Designing a nanobody against a Ferroglobus SirA family protein

Our target was a SirA family protein from Ferroglobus, or possibly one domain of it. The site lay where a helix runs through a short loop into a pair of strands.

Here is the target sequence: MEADKILDLSGEVCPVTAIKTRAEFNKLREGETLKVVFTSKKSAESVAAEFRKNLVKAYVDGNKYVLILKR

The binder was a nanobody, which began as follows: QVQLVESGGGLVQAGDSLRLSCAASGLLFFMYDVGWFRQAPGREREFVASIDYNGGKKYGTDSVKGRFAISRDNAKNTMYLQMNSLKPEDTAVYYCAAGFNLGESGEADYWGQGTQVTVSS

Predicted structure:
Amino acid sequence: MEADKILDLSGEVCPVTAIKTRAEFNKLREGETLKVVFTSKKSAESVAAEFRKNLVKAYVDGNKYVLILKR
Amino acid sequence: QVQLVESGGGLVQAGDSLRLSCAASGLLFFMYDVGWFRQAPGREREFVASIDYNGGKKYGTDSVKGRFAISRDNAKNTMYLQMNSLKPEDTAVYYCAAGFNLGESGEADYWGQGTQVTVSS
Repeated sequence: MEADKILDLSGEVCPVTAIKTRAEFNKLREGETLKVVFTSKKSAESVAAEFRKNLVKAYVDGNKYVLILKR
Repeated sequence: QVQLVESGGGLVQAGDSLRLSCAASGLLFFMYDVGWFRQAPGREREFVASIDYNGGKKYGTDSVKGRFAISRDNAKNTMYLQMNSLKPEDTAVYYCAAGFNLGESGEADYWGQGTQVTVSS
């Protein structure tokens, strides 16, 4: 799924992944989407749980975990 | 590509048990609410059971409660429906569904192709 903005957090772990995701998510305008890419499963799980109400899609792409969030 | 594939259906006698499986691929299964719906010929599709991403369970009707048990195995990307004490009224095509706010209304992001369950008297 394509998104309006992309945040690549490959190689990052908590809490940096959560901090950066919140920062980019808060910059979105209403209805805009953010694609967030993780290599850490635990980080993807933690961020997905925090943003569950805004989660549009959550999928695996090779060795990466991808979340699509919508403001 | 996301796929949901049901299995475990078949022809059984009233009082028998069946276990349905729904295998998922291409999605982060652990974050999805997942559930079962069924449709008999000439009838509207009906909510059977769901299990949310935290493990919270809901069942459709009182006749389903106590006879059916939903579960999930996130390590295997699979959801199950254990159906005990089957009755002819349980005859239907059973569909698995996945979504982020899977309600009883049947609004889901992904659907399987269905598996036939037939319960003879």

Numbering runs sequentially along each chain, with no antibody scheme applied. On the target, keep in mind E45, A48, A49 and R52 on the helical side, L55 in the loop, and V56 to V60 and Y65 in the strands. Every structure here was modelled, and every effect on binding was predicted from those models rather than measured. Each trial mutated the best design so far, which I'll call the template, and was compared with it.

Trial 1. We begin in the binder's CDR3 loop with F100I. The phenylalanine lay against target R52, L55, V56, K57 and A58, and its backbone hydrogen-bonded to R52. Predicted affinity increased, and F100I entered the template. The isoleucine kept the backbone bond but packed only against L55. The contacts alone don't explain the gain, though a more compact hydrophobic side chain may have fitted this corner with less strain.

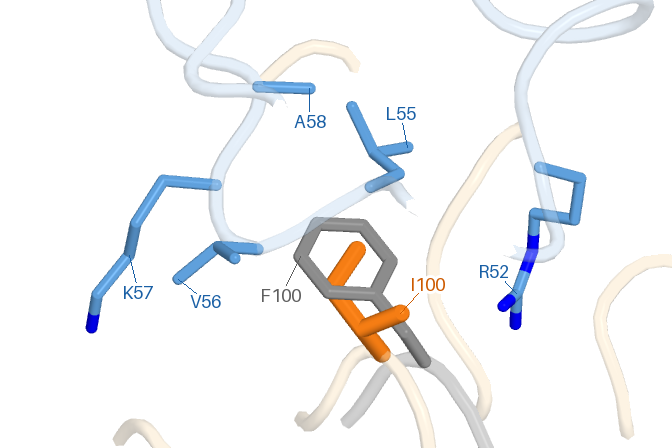
F100I is shown near target R52 and L55 to A58, with the old side chain gray, the new one orange and target residues blue. In every panel, a dashed line is a polar contact in that particular model; the text follows the consensus of the predictions, so the two can differ.

Trial 2. M31G removed a side chain from CDR1. The methionine had touched target A48, A49, R52 and L55, with a backbone hydrogen bond to R52. This variant was predicted to bind worse, so methionine stayed. Glycine held the backbone bond but lost the packing, while binder L28 picked up target Y59 and binder F30 picked up target A48. Those additions apparently did not make up for uncovering the nonpolar patch, and glycine may also have loosened the loop.

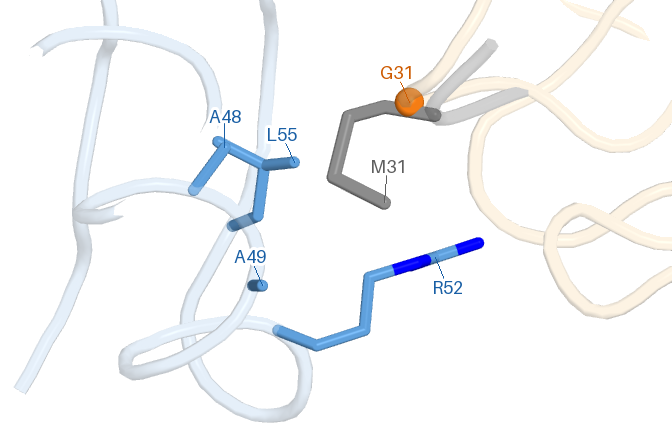
M31G is shown with target A48, A49, R52 and L55.

Trial 3. Back in CDR3, I100Q replaced the isoleucine that rested on target L55 and bonded through its backbone to R52. Predicted binding was far weaker, and the template kept I100. The variant could not be placed reliably on the target, so I have no new contacts to describe. Plausibly, a polar amide was a poor partner for the leucine, since burying it means giving up hydrogen bonds to water.

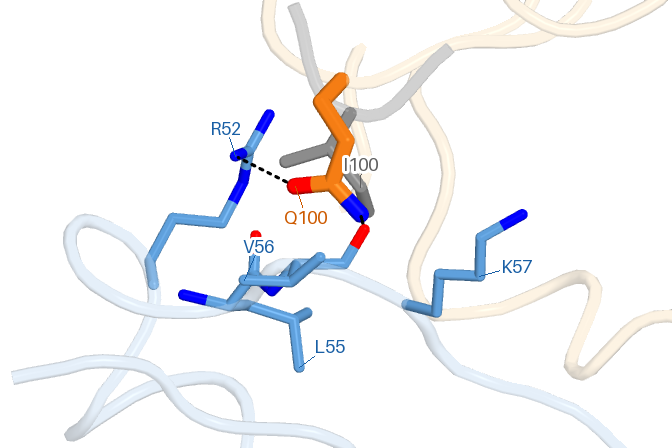
I100Q is shown with target R52, L55, V56 and K57.

Trial 4. Y32V changed a CDR1 tyrosine that both leaned on target A58 and hydrogen-bonded to its backbone. Predicted affinity fell, and the mutation was dropped. Valine made no lasting contact with the target. Binder I100 gained target K57, but binder M31 lost its contact with A49 and its backbone bond to R52. The position probably needed tyrosine's reach and its hydroxyl, and valine has neither.

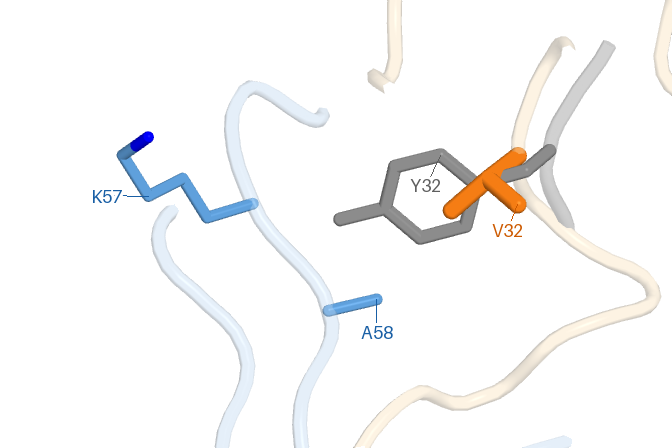
Y32V appears beside target K57 and A58.

Trial 5. Next came L27N, at a CDR1 leucine that only grazed target A58, Y59 and V60. The design was predicted to bind far worse and was set aside. No dependable model of the complex emerged, and such light contacts don't account for so large a loss. Perhaps the leucine helped to shape the loop, holding its neighbours against the target strand.

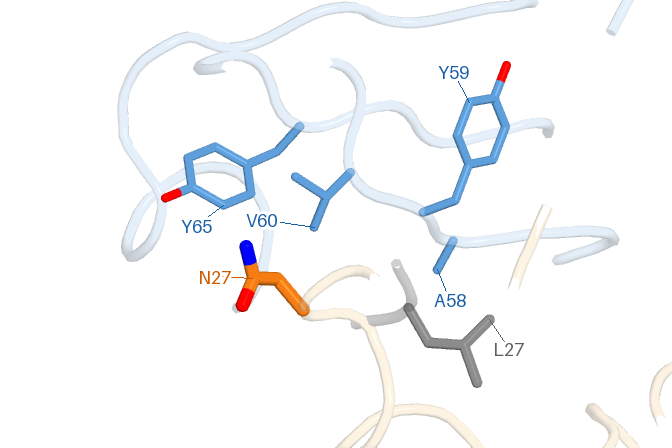
L27N is laid onto the earlier design's pose, near target A58, Y59, V60 and Y65.

Trial 6. One residue earlier, G26V added a side chain where the binder's backbone hydrogen-bonded to the backbone of target V60. Predicted affinity decreased sharply, and glycine remained. The variant's placement was uncertain. Glycine can adopt backbone angles that a beta-branched residue resists, so valine may have distorted this pairing or simply lacked room.

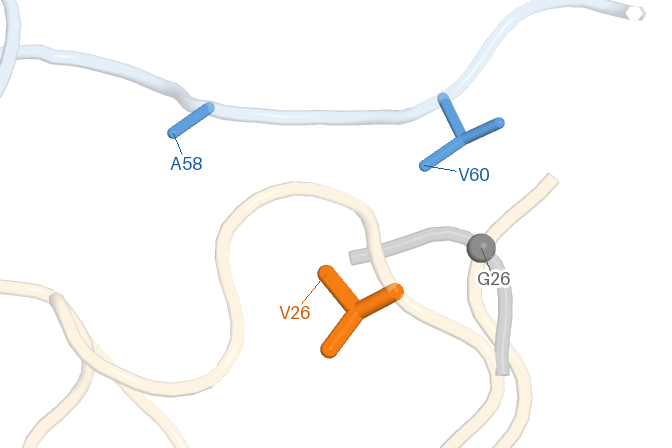
G26V is overlaid on the earlier design's pose, with target A58 and V60.

Trial 7. M31Y put an aromatic ring in place of the methionine lying across target A48, A49, R52 and L55. Predicted binding was much weaker, leaving the template as it was. The modelling gave no trustworthy arrangement of the two proteins. Taken with the glycine result, this suggested a size preference: enough side chain to cover the helix surface, without the bulk of a rigid ring.

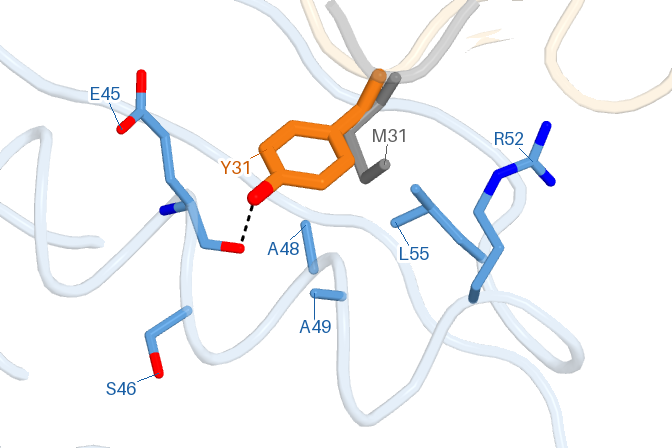
M31Y is shown among target E45, S46, A48, A49, R52 and L55.

Trial 8. N101V altered a CDR3 asparagine that just brushed target R52. Predicted affinity was essentially unchanged, and the mutation was not carried forward. Valine formed no consistent contact, so there seems to have been little to lose and nothing for a short hydrophobic group to gain.

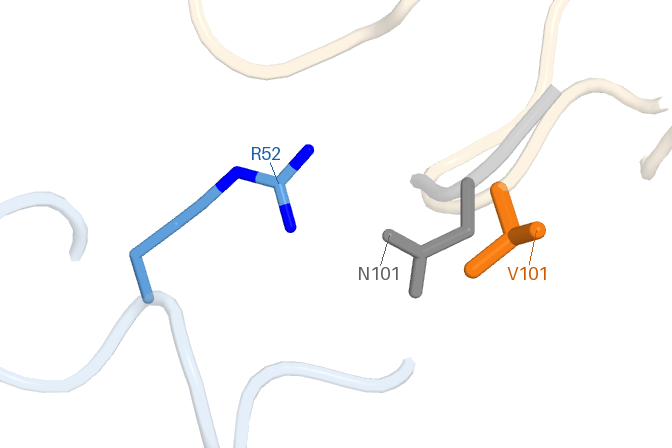
N101V appears with target R52.

Trial 9. N101E gave a negative charge to that same position, where asparagine sat at the fringe of target R52. Predicted binding stayed about level, and the template kept asparagine. You might have expected a salt bridge, but glutamate too only skimmed the arginine. An opposite charge nearby was apparently not enough without the geometry to pair.

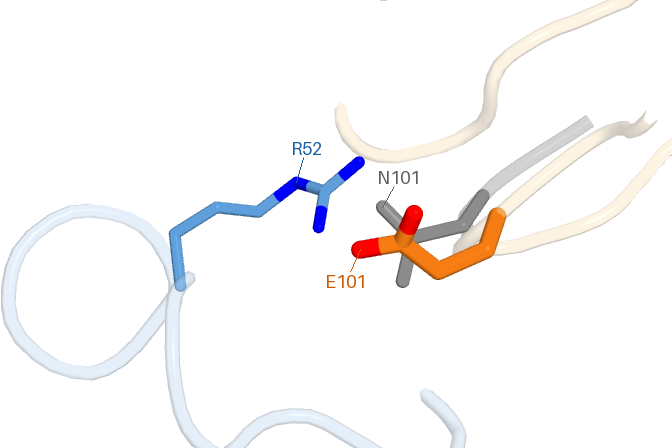
N101E is drawn alongside target R52.

Trial 10. L28N changed a CDR1 leucine that packed against target A58 and Y65 and paired backbone to backbone with A58. Predicted affinity fell steeply, so leucine was retained. Asparagine lost those contacts and hydrogen-bonded to target E45 instead. Binder M31 also shifted, leaving target A49, R52 and L55 for E45 and A58. The likely reading is that a hydrophobic anchor here kept the loop aligned with the strand.

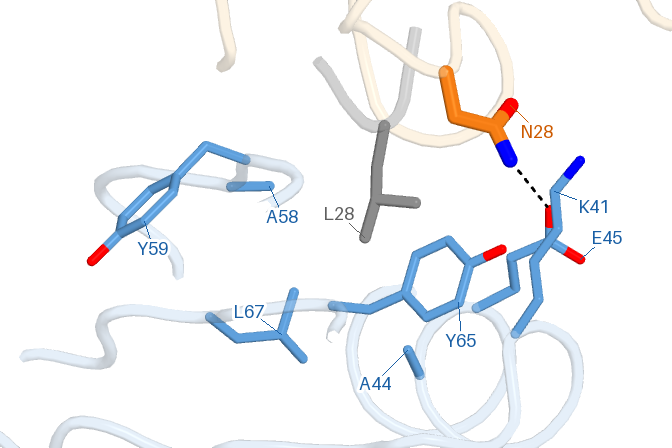
L28N is shown with target residues including E45, A58 and Y65.

Trial 11. N101R returned to the CDR3 asparagine and its marginal contact with target R52. Predicted binding was stronger, and N101R joined F100I in the template. Arginine hydrogen-bonded to the backbones of target R52, K53 and L55, although it brought a positive charge close to R52 and binder M31 lost its backbone bond to that residue. Helix ends often expose carbonyl oxygens, and arginine probably had the length and the donors to engage them, a combination that asparagine, valine and glutamate lacked.

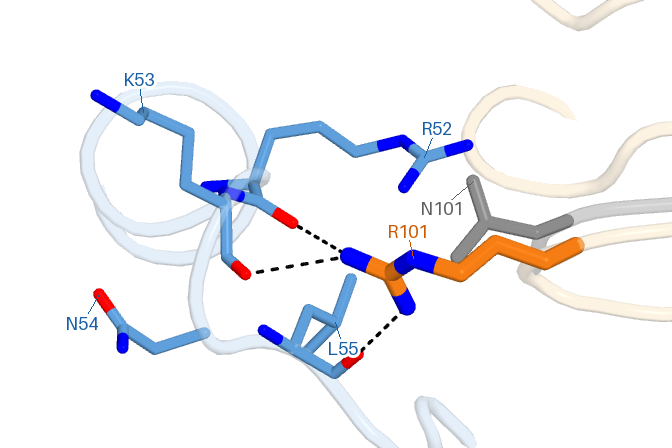
N101R is shown with target R52, K53, N54 and L55.

Trial 12. In the binder's CDR2, N54R replaced an asparagine that had no persistent contact with the target. The variant was predicted to bind about as well as the template and was not adopted. Arginine found no partner either, which suggested that extra positive charge did little by itself.

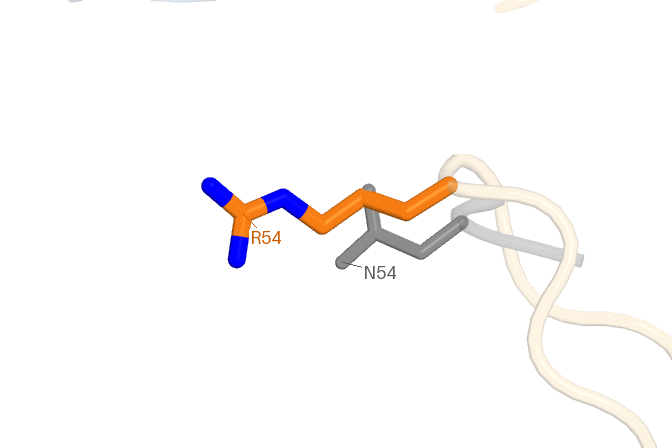
The binder's N54R is shown, with no target residue near enough to draw.

Trial 13. L28I+M31L+R101E changed three binder residues together. L28 had paired with target A58 and packed against it and Y65, M31 had covered A48, A49, R52 and L55, and R101 had bonded to the backbone at the helix end. Predicted affinity decreased greatly, and the set was rejected. I28 kept leucine's contacts and added target Y59. L31 touched A48, L55 and A58, with a backbone bond to R52, while E101 made no stable contact. Losing arginine's hydrogen bonds plausibly contributed, but this trial could not apportion the loss.

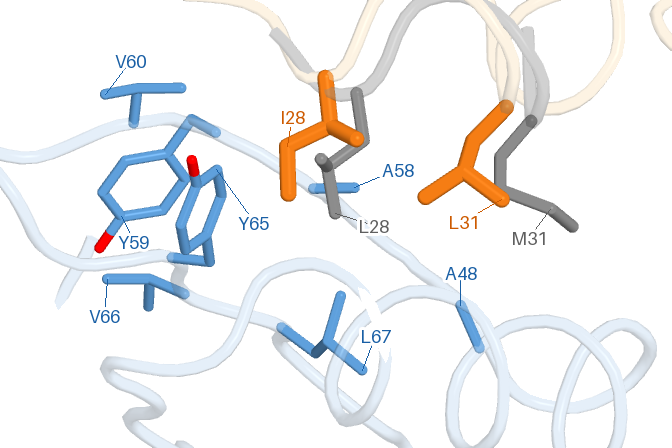
L28I+M31L is shown with target residues including A48, A58, Y59 and Y65.

Trial 14. F30S exchanged a CDR1 phenylalanine that lay against target E45. Predicted affinity rose substantially, and F30S went into the template. Serine hydrogen-bonded to E45, and binder L28 gained packing against target K41, A44 and E45, though binder M31 lost L55. A small hydroxyl probably suited the carboxylate better than a nonpolar ring did, and the smaller size may have let the loop settle nearer the helix.

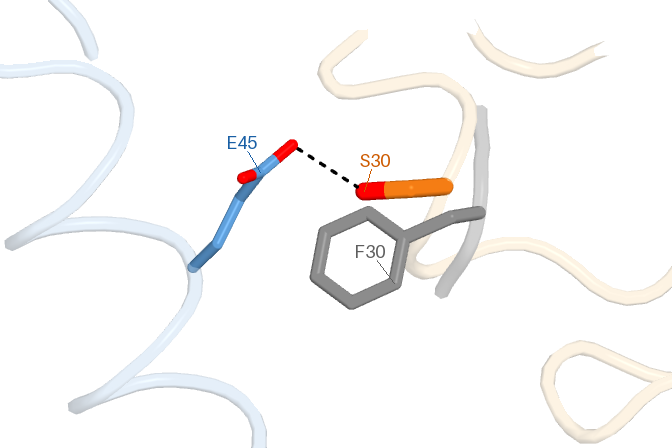
F30S appears beside target E45.

Trial 15. M31L was then tried alone, at a methionine that by now touched target A48 and bonded through its backbone to R52. Predicted binding hardly moved, so M31 stayed. Leucine kept both interactions and added target A58, while binder L28 lost A44 and E45 and binder D33 lost its salt bridge to R52. Another medium-sized aliphatic residue thus seemed acceptable, at least in this template.

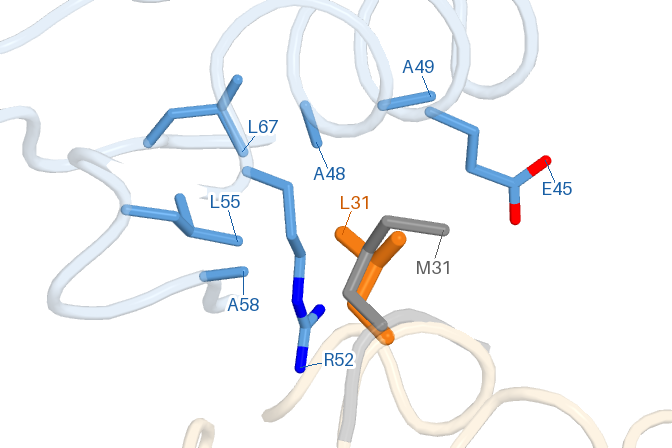
M31L is shown with target residues including A48, R52 and A58.

Trial 16. L28I+D33N+N54R combined mutations in CDR1 and CDR2. Binder L28 had contacted target K41, A44, E45, A58 and Y65, D33 had formed a salt bridge with R52, and N54 had no regular partner. The combination was predicted to bind better and became the template. I28 preserved the backbone pairing with A58 and packed against A58, Y59 and Y65. N33 scarcely reached R52, and R54 stayed unengaged. Beta-branched isoleucine may have favored the strand pairing, but no single mutation can take the credit. N54R alone had been neutral earlier, and the other two were never isolated.

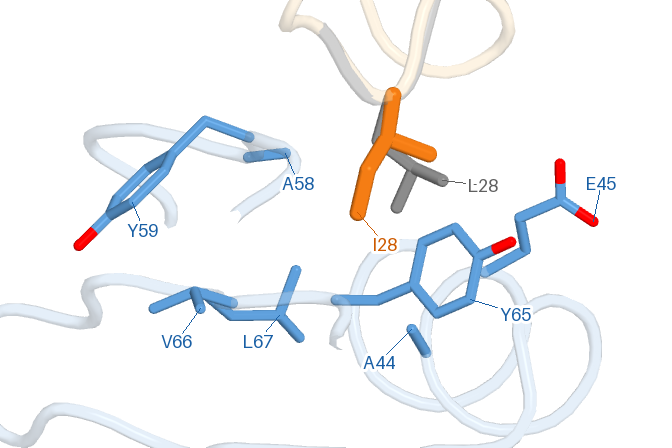
L28I is shown with target residues including A58, Y59 and Y65.

That last template was the best design overall, carrying L28I+F30S+D33N+N54R+F100I+N101R. It was predicted to bind far better than the starting nanobody, and its interface was modelled with confidence.

Here is its sequence: QVQLVESGGGLVQAGDSLRLSCAASGLIFSMYNVGWFRQAPGREREFVASIDYRGGKKYGTDSVKGRFAISRDNAKNTMYLQMNSLKPEDTAVYYCAAGIRLGESGEADYWGQGTQVTVSS

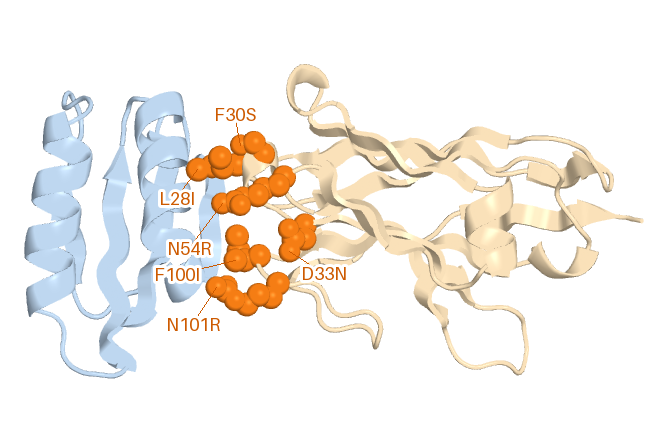
The whole final complex has the target in pale blue, the binder in pale orange and the side chains that differ from the start as orange spheres.

So what did this target want from a binder? Along the strand, the predictions favored a CDR1 that hydrogen-bonded to the target's backbone. That meant glycine at binder position 26 facing target V60, a hydrophobic leucine or isoleucine at 28 against A58 and Y65, and tyrosine at 32 reaching A58. They also favored keeping binder L27, despite its slight contact.

Along the helix and loop, they favored a small hydrogen-bonding residue at binder position 30 for target E45, and methionine or leucine at 31 over A48. In CDR3 they preferred a compact hydrophobic residue at 100 against target L55, and arginine at 101 for the backbone at the helix end. Binder Y53 rested on target R52 in both the first and final designs but was never varied, and the salt bridge from binder D33 was dispensable in the final combination.

The predictions argued against polar amides at binder positions 27, 28 and 100, valine at 26 or 32, and either glycine or a bulky ring at 31. Broader contact did not reliably mean stronger predicted binding, so the thing to look for is a side chain whose size and chemistry match the patch it faces.